The target is a DUF2096 domain-containing protein from unclassified Candidatus Bathyarchaeota.

Target sequence: MNYEPAWRVLEALVLDLKKKHVIVLPDLIDDLKSAQTLINIYKTDPTALEVVTQIETYFETLESNLLYLAGSDVGEDYANAWLRRLYEARMQGGRETPPGRSRFVSGVPKGEYWIRIQLSDLIRDEEVDTLLAQRGLISEAQANGYRLIYGKKENVTAFIKEVSEKLRRQKPPTSK

Starting nanobody (VHH), numbered sequentially rather than by an antibody scheme: EVQLVESGGGLVQAGGSLRLSCVASGIGANTNSMAWYRQPPGNERDWVATIYGKLTDYADSVKGRFTVSRDNAKNTLYLQMNSLEPEDTATYYCWDYWNNIWGQGTLVTVSS

Computed backbone of the complex, before any changes:
Amino acid sequence: MNYEPAWRVLEALVLDLKKKHVIVLPDLIDDLKSAQTLINIYKTDPTALEVVTQIETYFETLESNLLYLAGSDVGEDYANAWLRRLYEARMQGGRETPPGRSRFVSGVPKGEYWIRIQLSDLIRDEEVDTLLAQRGLISEAQANGYRLIYGKKENVTAFIKEVSEKLRRQKPPTSK
Amino acid sequence: EVQLVESGGGLVQAGGSLRLSCVASGIGANTNSMAWYRQPPGNERDWVATIYGKLTDYADSVKGRFTVSRDNAKNTLYLQMNSLEPEDTATYYCWDYWNNIWGQGTLVTVSS
Repeated sequence: MNYEPAWRVLEALVLDLKKKHVIVLPDLIDDLKSAQTLINIYKTDPTALEVVTQIETYFETLESNLLYLAGSDVGEDYANAWLRRLYEARMQGGRETPPGRSRFVSGVPKGEYWIRIQLSDLIRDEEVDTLLAQRGLISEAQANGYRLIYGKKENVTAFIKEVSEKLRRQKPPTSK
Repeated sequence: EVQLVESGGGLVQAGGSLRLSCVASGIGANTNSMAWYRQPPGNERDWVATIYGKLTDYADSVKGRFTVSRDNAKNTLYLQMNSLEPEDTATYYCWDYWNNIWGQGTLVTVSS
């Protein structure tokens, strides 16, 4: 499942509601940012079922609250137009190939496992470097805060699980 | 895992009515966020109706004739189809928004 299209619809809805002077509570904005973070992690490890559950929980909260505001404060036709966009985005996300595939080629030894992940806004670079060193993983910086991480499959997988757990412990904003 | 099973299709004369059911079963099954689609013979799958919480929406071709509803206690989604026309002949599918899964479909044939 690719959650990015649906996330962009939710972001656009928040912006459009604000443009219409509808009050969108800060907790919903925080939930939107937390969902984006988890989506980025999921792109690097599509087998992390706990991350999927968290993304779905944030989406349920965001969708329910934002569609309610859209219907109550703007109108039913407006809310239905956004709902149709959400359904289209969710259906589109089901057709895409698994994330984690990259055009990046040279520099990774043949047969080694690799991921490309963006953690710069989530975890300090020094902490990421420490986690990588603990597992004997090699990291190369890339554009826009992305890192190419590679090594033995079990070690890369363990790193992803540890990062996911750390981000969960940072307790993203709780929805009502 | 969640499974969707449609039922209630059949042969009906033009002007008649049918009610389709879609039963959602399995861990995490619910009917809060679902849709109906249909695939006419030899054609692509078309959207029919959407339900999300209290919101409902319909394709223009079925507005005023079709009504989507749910019974949460039975985890069942319904499509009430009135004033059926031969153009409504299709296989009808339910779709679960949360799980992004389809049912197997139920055939509706409307004869003149």

Every structure and outcome described here is a computed prediction, and no binding has been measured.

## Mutant 1: Leu55 to Ser

The mutant assessed here is Leu55 to Ser, and its predicted binding is weaker than that of the starting design. Leu55, in the binder's CDR2, rests against Ala79 and Leu83 of the target. Serine is short and polar, so it probably leaves this nonpolar patch uncovered, although the mutant gives no reliable pose to confirm it. The starting sequence remains the working design.

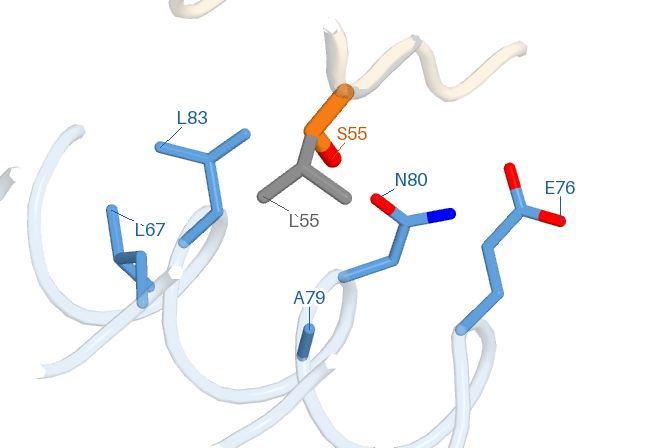
Leu55 to Ser, laid onto the earlier pose, with the old side chain gray, the new one orange and target residues, including Ala79 and Leu83, blue. In every panel, a dashed line is a polar contact in that particular model; the discussion ignores those that don't recur across predictions.

## Mutant 2: Asp57 to Ser

The edit is Asp57 to Ser, and predicted affinity worsens. Asp57, also in CDR2, lies against the target's Asn80 and forms a salt bridge with its Arg84. The mutant cannot be placed on the target with confidence, but a neutral serine cannot supply the charge pair, which is the likely cost. Asp57 stays.

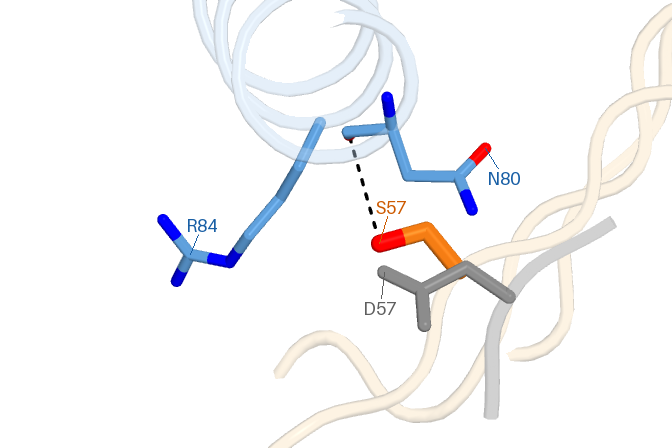
Asp57 to Ser, beside target residues Asn80 and Arg84.

## Mutant 3: Tyr97 to Trp

With the working design as the baseline, Tyr97 to Trp lowers predicted affinity. Tyr97, in CDR3, packs against the target's Glu63, Tyr87 and Arg90, and hydrogen-bonds to Glu63 through its side chain and to Arg90 through its backbone. Tryptophan is bulkier and lacks the hydroxyl. Either difference could matter, and without a trustworthy pose they cannot be separated.

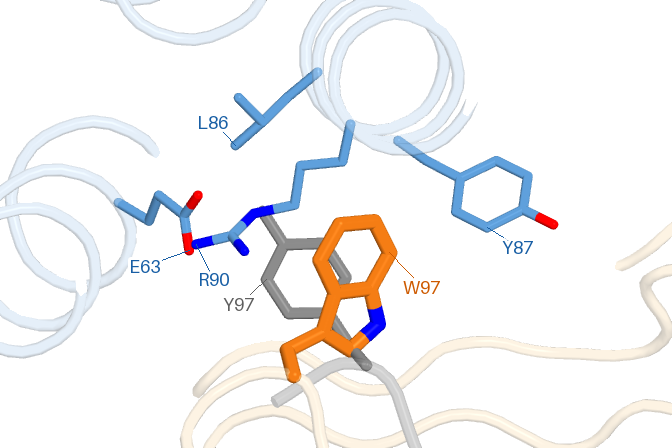
Tyr97 to Trp, among target residues Glu63, Leu86, Tyr87 and Arg90.

## Mutant 4: Tyr97 to Met

Changing Tyr97 to Met is predicted to hurt binding. Methionine is flexible, but it offers neither a hydroxyl for the target's Glu63 nor a flat ring for its Tyr87 and Arg90. The pose is again uncertain. Taken with the tryptophan result, this suggests that the site favors tyrosine's particular combination of shape and hydrogen bonding, and Tyr97 is retained.

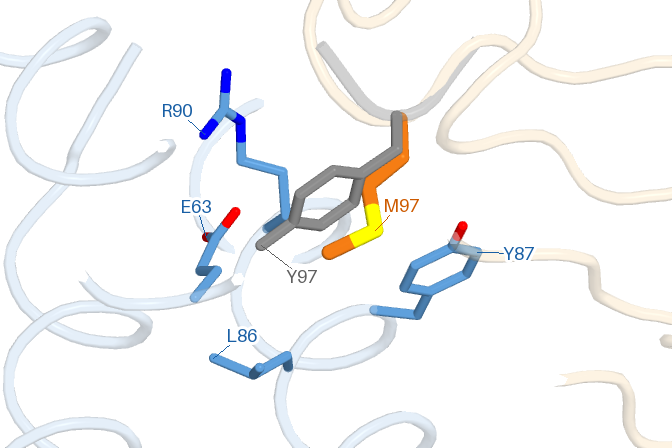
Tyr97 to Met, laid onto the earlier pose, with target residues Glu63, Tyr87 and Arg90.

## Mutant 5: Leu55 to Met

With Leu55 changed to Met, modelled binding is worse. No dependable pose shows what becomes of the packing against the target's Ala79 and Leu83. Since methionine is nonpolar and close to leucine in size, hydrophobicity alone seems insufficient, and leucine's branched, less flexible shape may matter too.

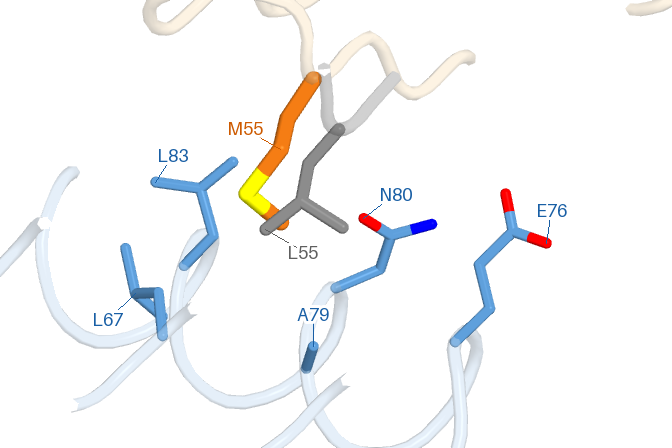
Leu55 to Met, near target residues Leu67, Ala79 and Leu83.

## Mutant 6: Asp57 to Arg

Here the mutant is Asp57 to Arg, and its computed binding is weaker than that of the working design. The edit puts a positive charge where aspartate pairs with the target's Arg84. Repulsion is plausible, though the mutant's placement is unresolved. As neutral serine also does worse, the simplest inference is that the negative charge itself is useful.

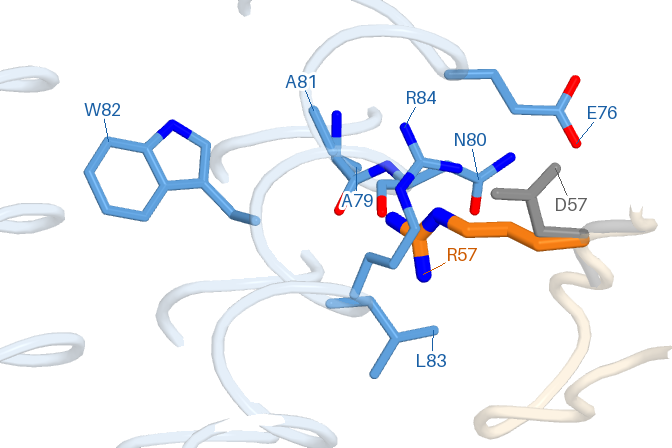
Asp57 to Arg, laid onto the earlier pose, with target residues including Asn80, Leu83 and Arg84.

## Mutant 7: Trp98 to Arg

The edit is Trp98 to Arg, and predicted affinity improves greatly. Trp98, in CDR3, lies across the target's Glu56, Phe59 and Glu60, a neutral ring on a largely acidic surface. Arginine gives up Phe59 but still packs against both glutamates, and it adds salt bridges to the target's Glu56 and Glu63. The backbone hydrogen bond to the target's Arg90 survives.

The new positive charge also sits close to that of Arg90, but pairing with the glutamates appears to outweigh any repulsion. Arg98 is carried into the working design.

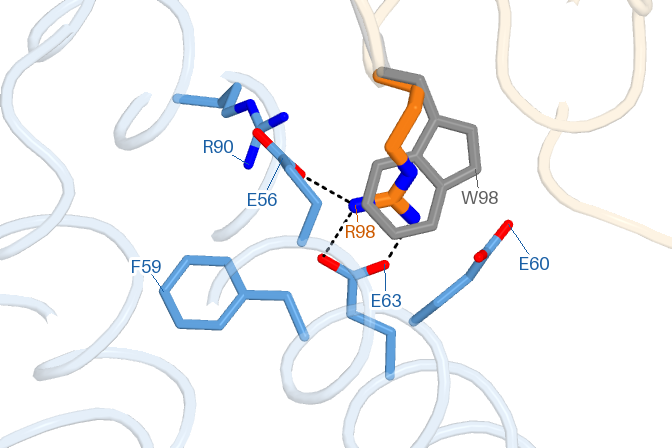
Trp98 to Arg, with target residues Glu56, Phe59, Glu60, Glu63 and Arg90.

## Mutant 8: Leu55 to Trp

Relative to the working design, Leu55 to Trp lowers expected affinity. Leu55 at this stage touches the target's Leu67, Ala79 and Leu83. Tryptophan keeps Leu67 and Ala79, loses Leu83 and reaches Gly71 and Glu76 instead. Exchanging a leucine neighbor for a glycine and a charged residue is probably a poor trade for a large hydrophobic ring, and Leu55 stays.

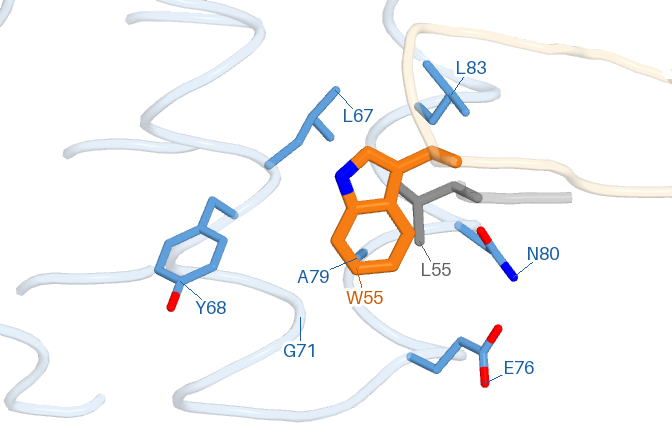
Leu55 to Trp, with target residues including Leu67, Gly71, Glu76, Ala79 and Leu83.

## Mutant 9: Thr50 to Ile

Changing Thr50 to Ile is predicted to help binding. In the working design, this CDR2 threonine contacts only Tyr87 of the target, whereas isoleucine also reaches Leu83 and Arg84. Both side chains branch at the beta carbon, but isoleucine is longer and wholly nonpolar, so it likely fills the space against the target's helix more completely. Ile50 joins Arg98 in the working design.

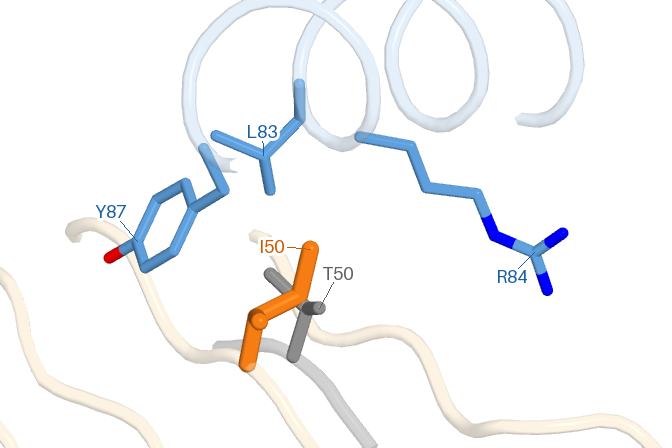
Thr50 to Ile, beside target residues Leu83, Arg84 and Tyr87.

## Mutant 10: Tyr52 to His

With Tyr52 changed to His, predicted binding is essentially unaffected. Tyr52, in CDR2, hydrogen-bonds to the target's Glu63 and packs against it and against Leu67, Leu83 and Tyr87. The smaller histidine keeps Leu83 and Tyr87 and makes its hydrogen bond to Tyr87.

Elsewhere, binder Arg98 gains a salt bridge to target Glu60, while binder Ile51 loses its backbone hydrogen bond to Tyr87 and binder Asp57 no longer packs against target Arg84. The gains and losses may roughly cancel. The working design keeps Tyr52.

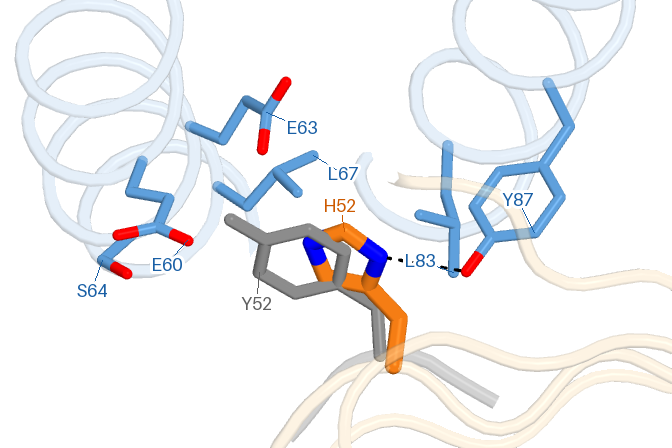
Tyr52 to His, with target residues including Glu63, Leu67, Leu83 and Tyr87.

## Mutant 11: Tyr52 to Trp

The mutant in question is Tyr52 to Trp, and its modelled binding is weaker than that of the working design. Tryptophan touches the same target residues as tyrosine but makes no hydrogen bond to Glu63, and the binder shifts. Its Arg98 gains a salt bridge to target Glu60, yet its Leu55, Arg98 and Asn100 lose their packing against the target's Leu67, Glu56 and Met1, respectively. Unlike histidine, the larger ring finds no substitute hydrogen bond, and it seems to fit only at the expense of other contacts.

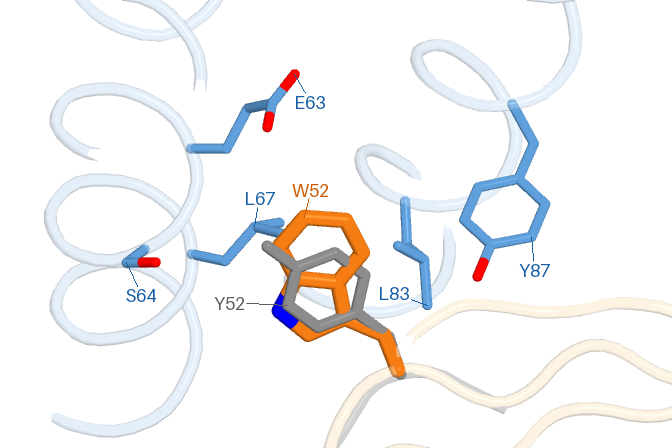
Tyr52 to Trp, with the old binder laid onto the new pose, near target residues Glu63, Leu67, Leu83 and Tyr87.

## Mutant 12: Asn100 to Trp

The edit is Asn100 to Trp, and computed affinity improves. Asn100, in CDR3, touches only Met1 of the target. Tryptophan keeps that contact, spreads over the target's Arg90, Met91, Gly94 and Arg95, and hydrogen-bonds to the backbone of Arg90.

Glycine leaves room on a helix surface for a broad ring, and the neighboring methionine and arginine chains offer nonpolar surface, which probably explains the gain. The pose shifts and binder Leu55 parts from target Leu83, apparently an affordable loss. Trp100 is carried forward.

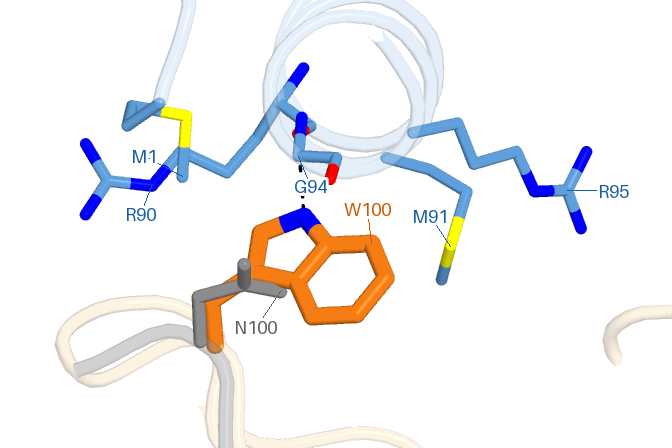
Asn100 to Trp, with target residues Met1, Arg90, Met91, Gly94 and Arg95.

## Mutant 13: Arg98 to Tyr

Against the working design, Arg98 to Tyr lowers predicted affinity. Tyrosine packs against the target's Glu60 and Glu63, hydrogen-bonds to Glu63 and keeps the backbone bond to Arg90, but the salt bridges to Glu56 and Glu63 are gone. As the binder moves, its Tyr52 trades a hydrogen bond with Glu63 for one with the backbone of target Ser64, and its Tyr97 reaches target Leu86.

Both aromatic residues tried here fare worse than arginine, which points to charge as the feature this acidic patch rewards. Arg98 stays.

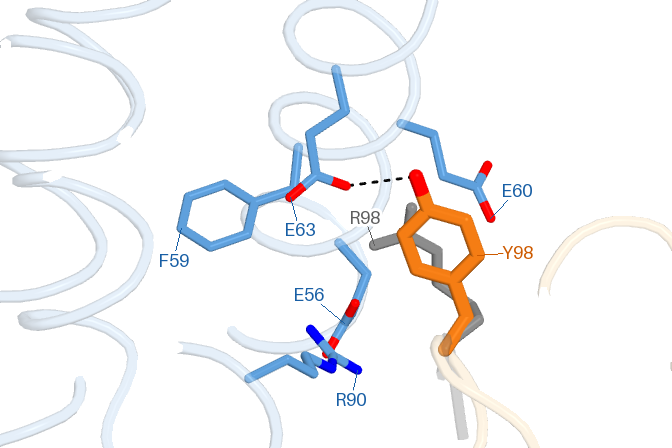
Arg98 to Tyr, with target residues Glu56, Phe59, Glu60, Glu63 and Arg90.

## Mutant 14: Ile50 to Val

Changing Ile50 to Val is expected to hurt binding. Valine, one carbon shorter, still meets the target's Leu83 and Tyr87 but falls short of Arg84. Threonine, which has a similar size, also misses Arg84, so isoleucine's advantage seems to depend on reach and not merely on the absence of a hydroxyl. Ile50 is retained.

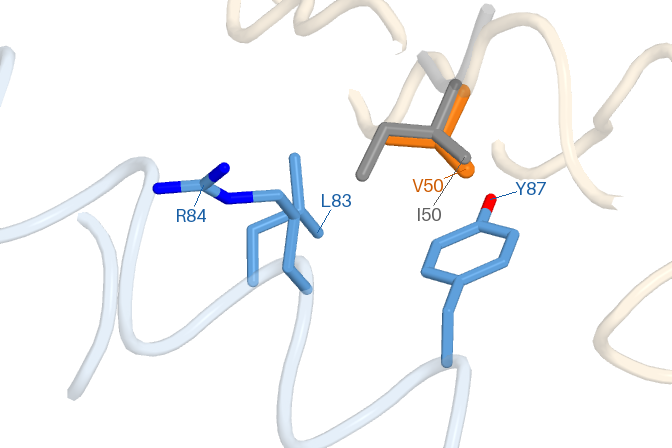
Ile50 to Val, beside target residues Leu83, Arg84 and Tyr87.

## Mutant 15: Trp100 to Glu

With Trp100 changed to Glu, predicted binding is worse. Glutamate touches the target's Met1 and Arg90 and forms a salt bridge with the latter, but it loses Met91, Gly94, Arg95 and the hydrogen bond to the Arg90 backbone. The pose shifts, bringing binder Leu55 back to target Leu83 and binder Tyr97 to target Leu86. These gains and the new charge pair apparently cannot replace the broad coverage of the ring, and Trp100 stays.

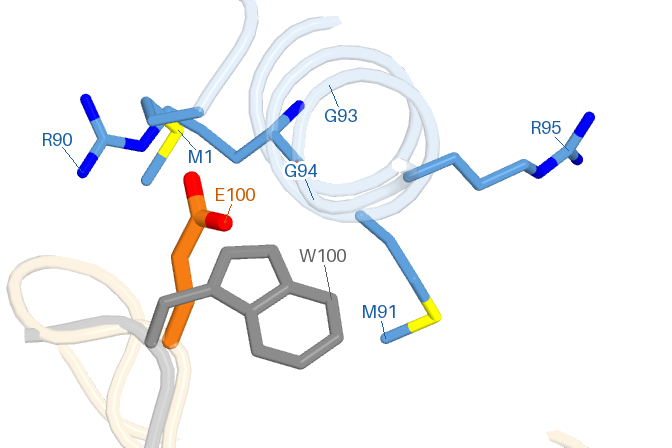
Trp100 to Glu, with target residues including Met1, Arg90, Met91, Gly94 and Arg95.

## Mutant 16: Thr56 to Arg

This mutant carries Thr56 to Arg, and its predicted binding is on par with that of the working design. Position 56, in CDR2, hydrogen-bonds to the target's Asn80 through its backbone, which either residue can do. Neither side chain contacts the target, which probably explains the tolerance. Binder Leu55 regains target Leu83 without evident benefit, and the edit is not adopted.

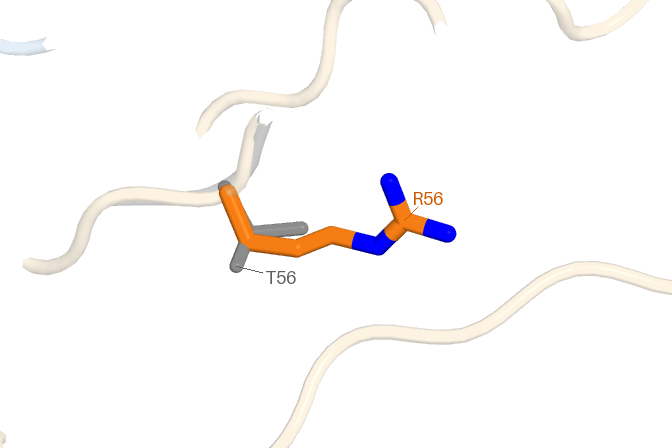
Thr56 to Arg, with no target residue close enough to be drawn.

## What the predictions favor

The best design overall combines Thr50 to Ile, Trp98 to Arg and Asn100 to Trp. It is predicted to bind far better than the starting nanobody, and its interface is modelled with confidence.

Final sequence: EVQLVESGGGLVQAGGSLRLSCVASGIGANTNSMAWYRQPPGNERDWVAIIYGKLTDYADSVKGRFTVSRDNAKNTLYLQMNSLEPEDTATYYCWDYRNWIWGQGTLVTVSS

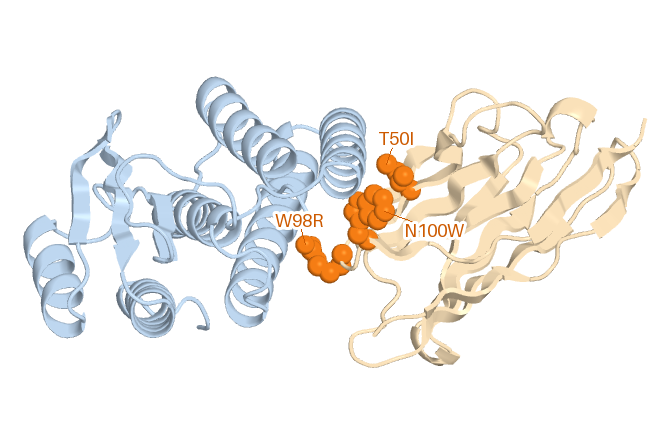
The final complex, with the target pale blue, the binder pale orange and the changed side chains Ile50, Arg98 and Trp100 as orange spheres.

In CDR3, the predictions favor a long, positively charged side chain at position 98 to pair with the target's Glu56 and Glu63, the source of the largest gain. They also favor tyrosine at 97, hydrogen-bonded to Glu63, and a broad aromatic ring at 100, covering the target's helix from Arg90 to Arg95.

In CDR2, they favor fitted aliphatic side chains: isoleucine at 50 against the target's Leu83, Arg84 and Tyr87, and leucine at 55 against its Leu67 and Ala79. Aspartate is preferred at 57, opposite Arg84. Position 52 accepts a single hydrogen-bonding ring, tyrosine or histidine, and position 56 tolerates threonine or arginine. The binder's Ala35, Tyr37, Trp47, Trp95 and Trp102 add packing around the target's Arg84, Tyr87 and Met91, but their preferences are untested.

The predictions argue against removing the charges at 57 and 98, shortening the side chain at 50, and replacing the ring at 100 with a small polar or acidic residue. They also disfavor serine at 55, methionine at 55 or 97, and tryptophan at 52, 55 or 97. Added bulk appears to pay only where it reaches new target surface while preserving that position's existing contacts.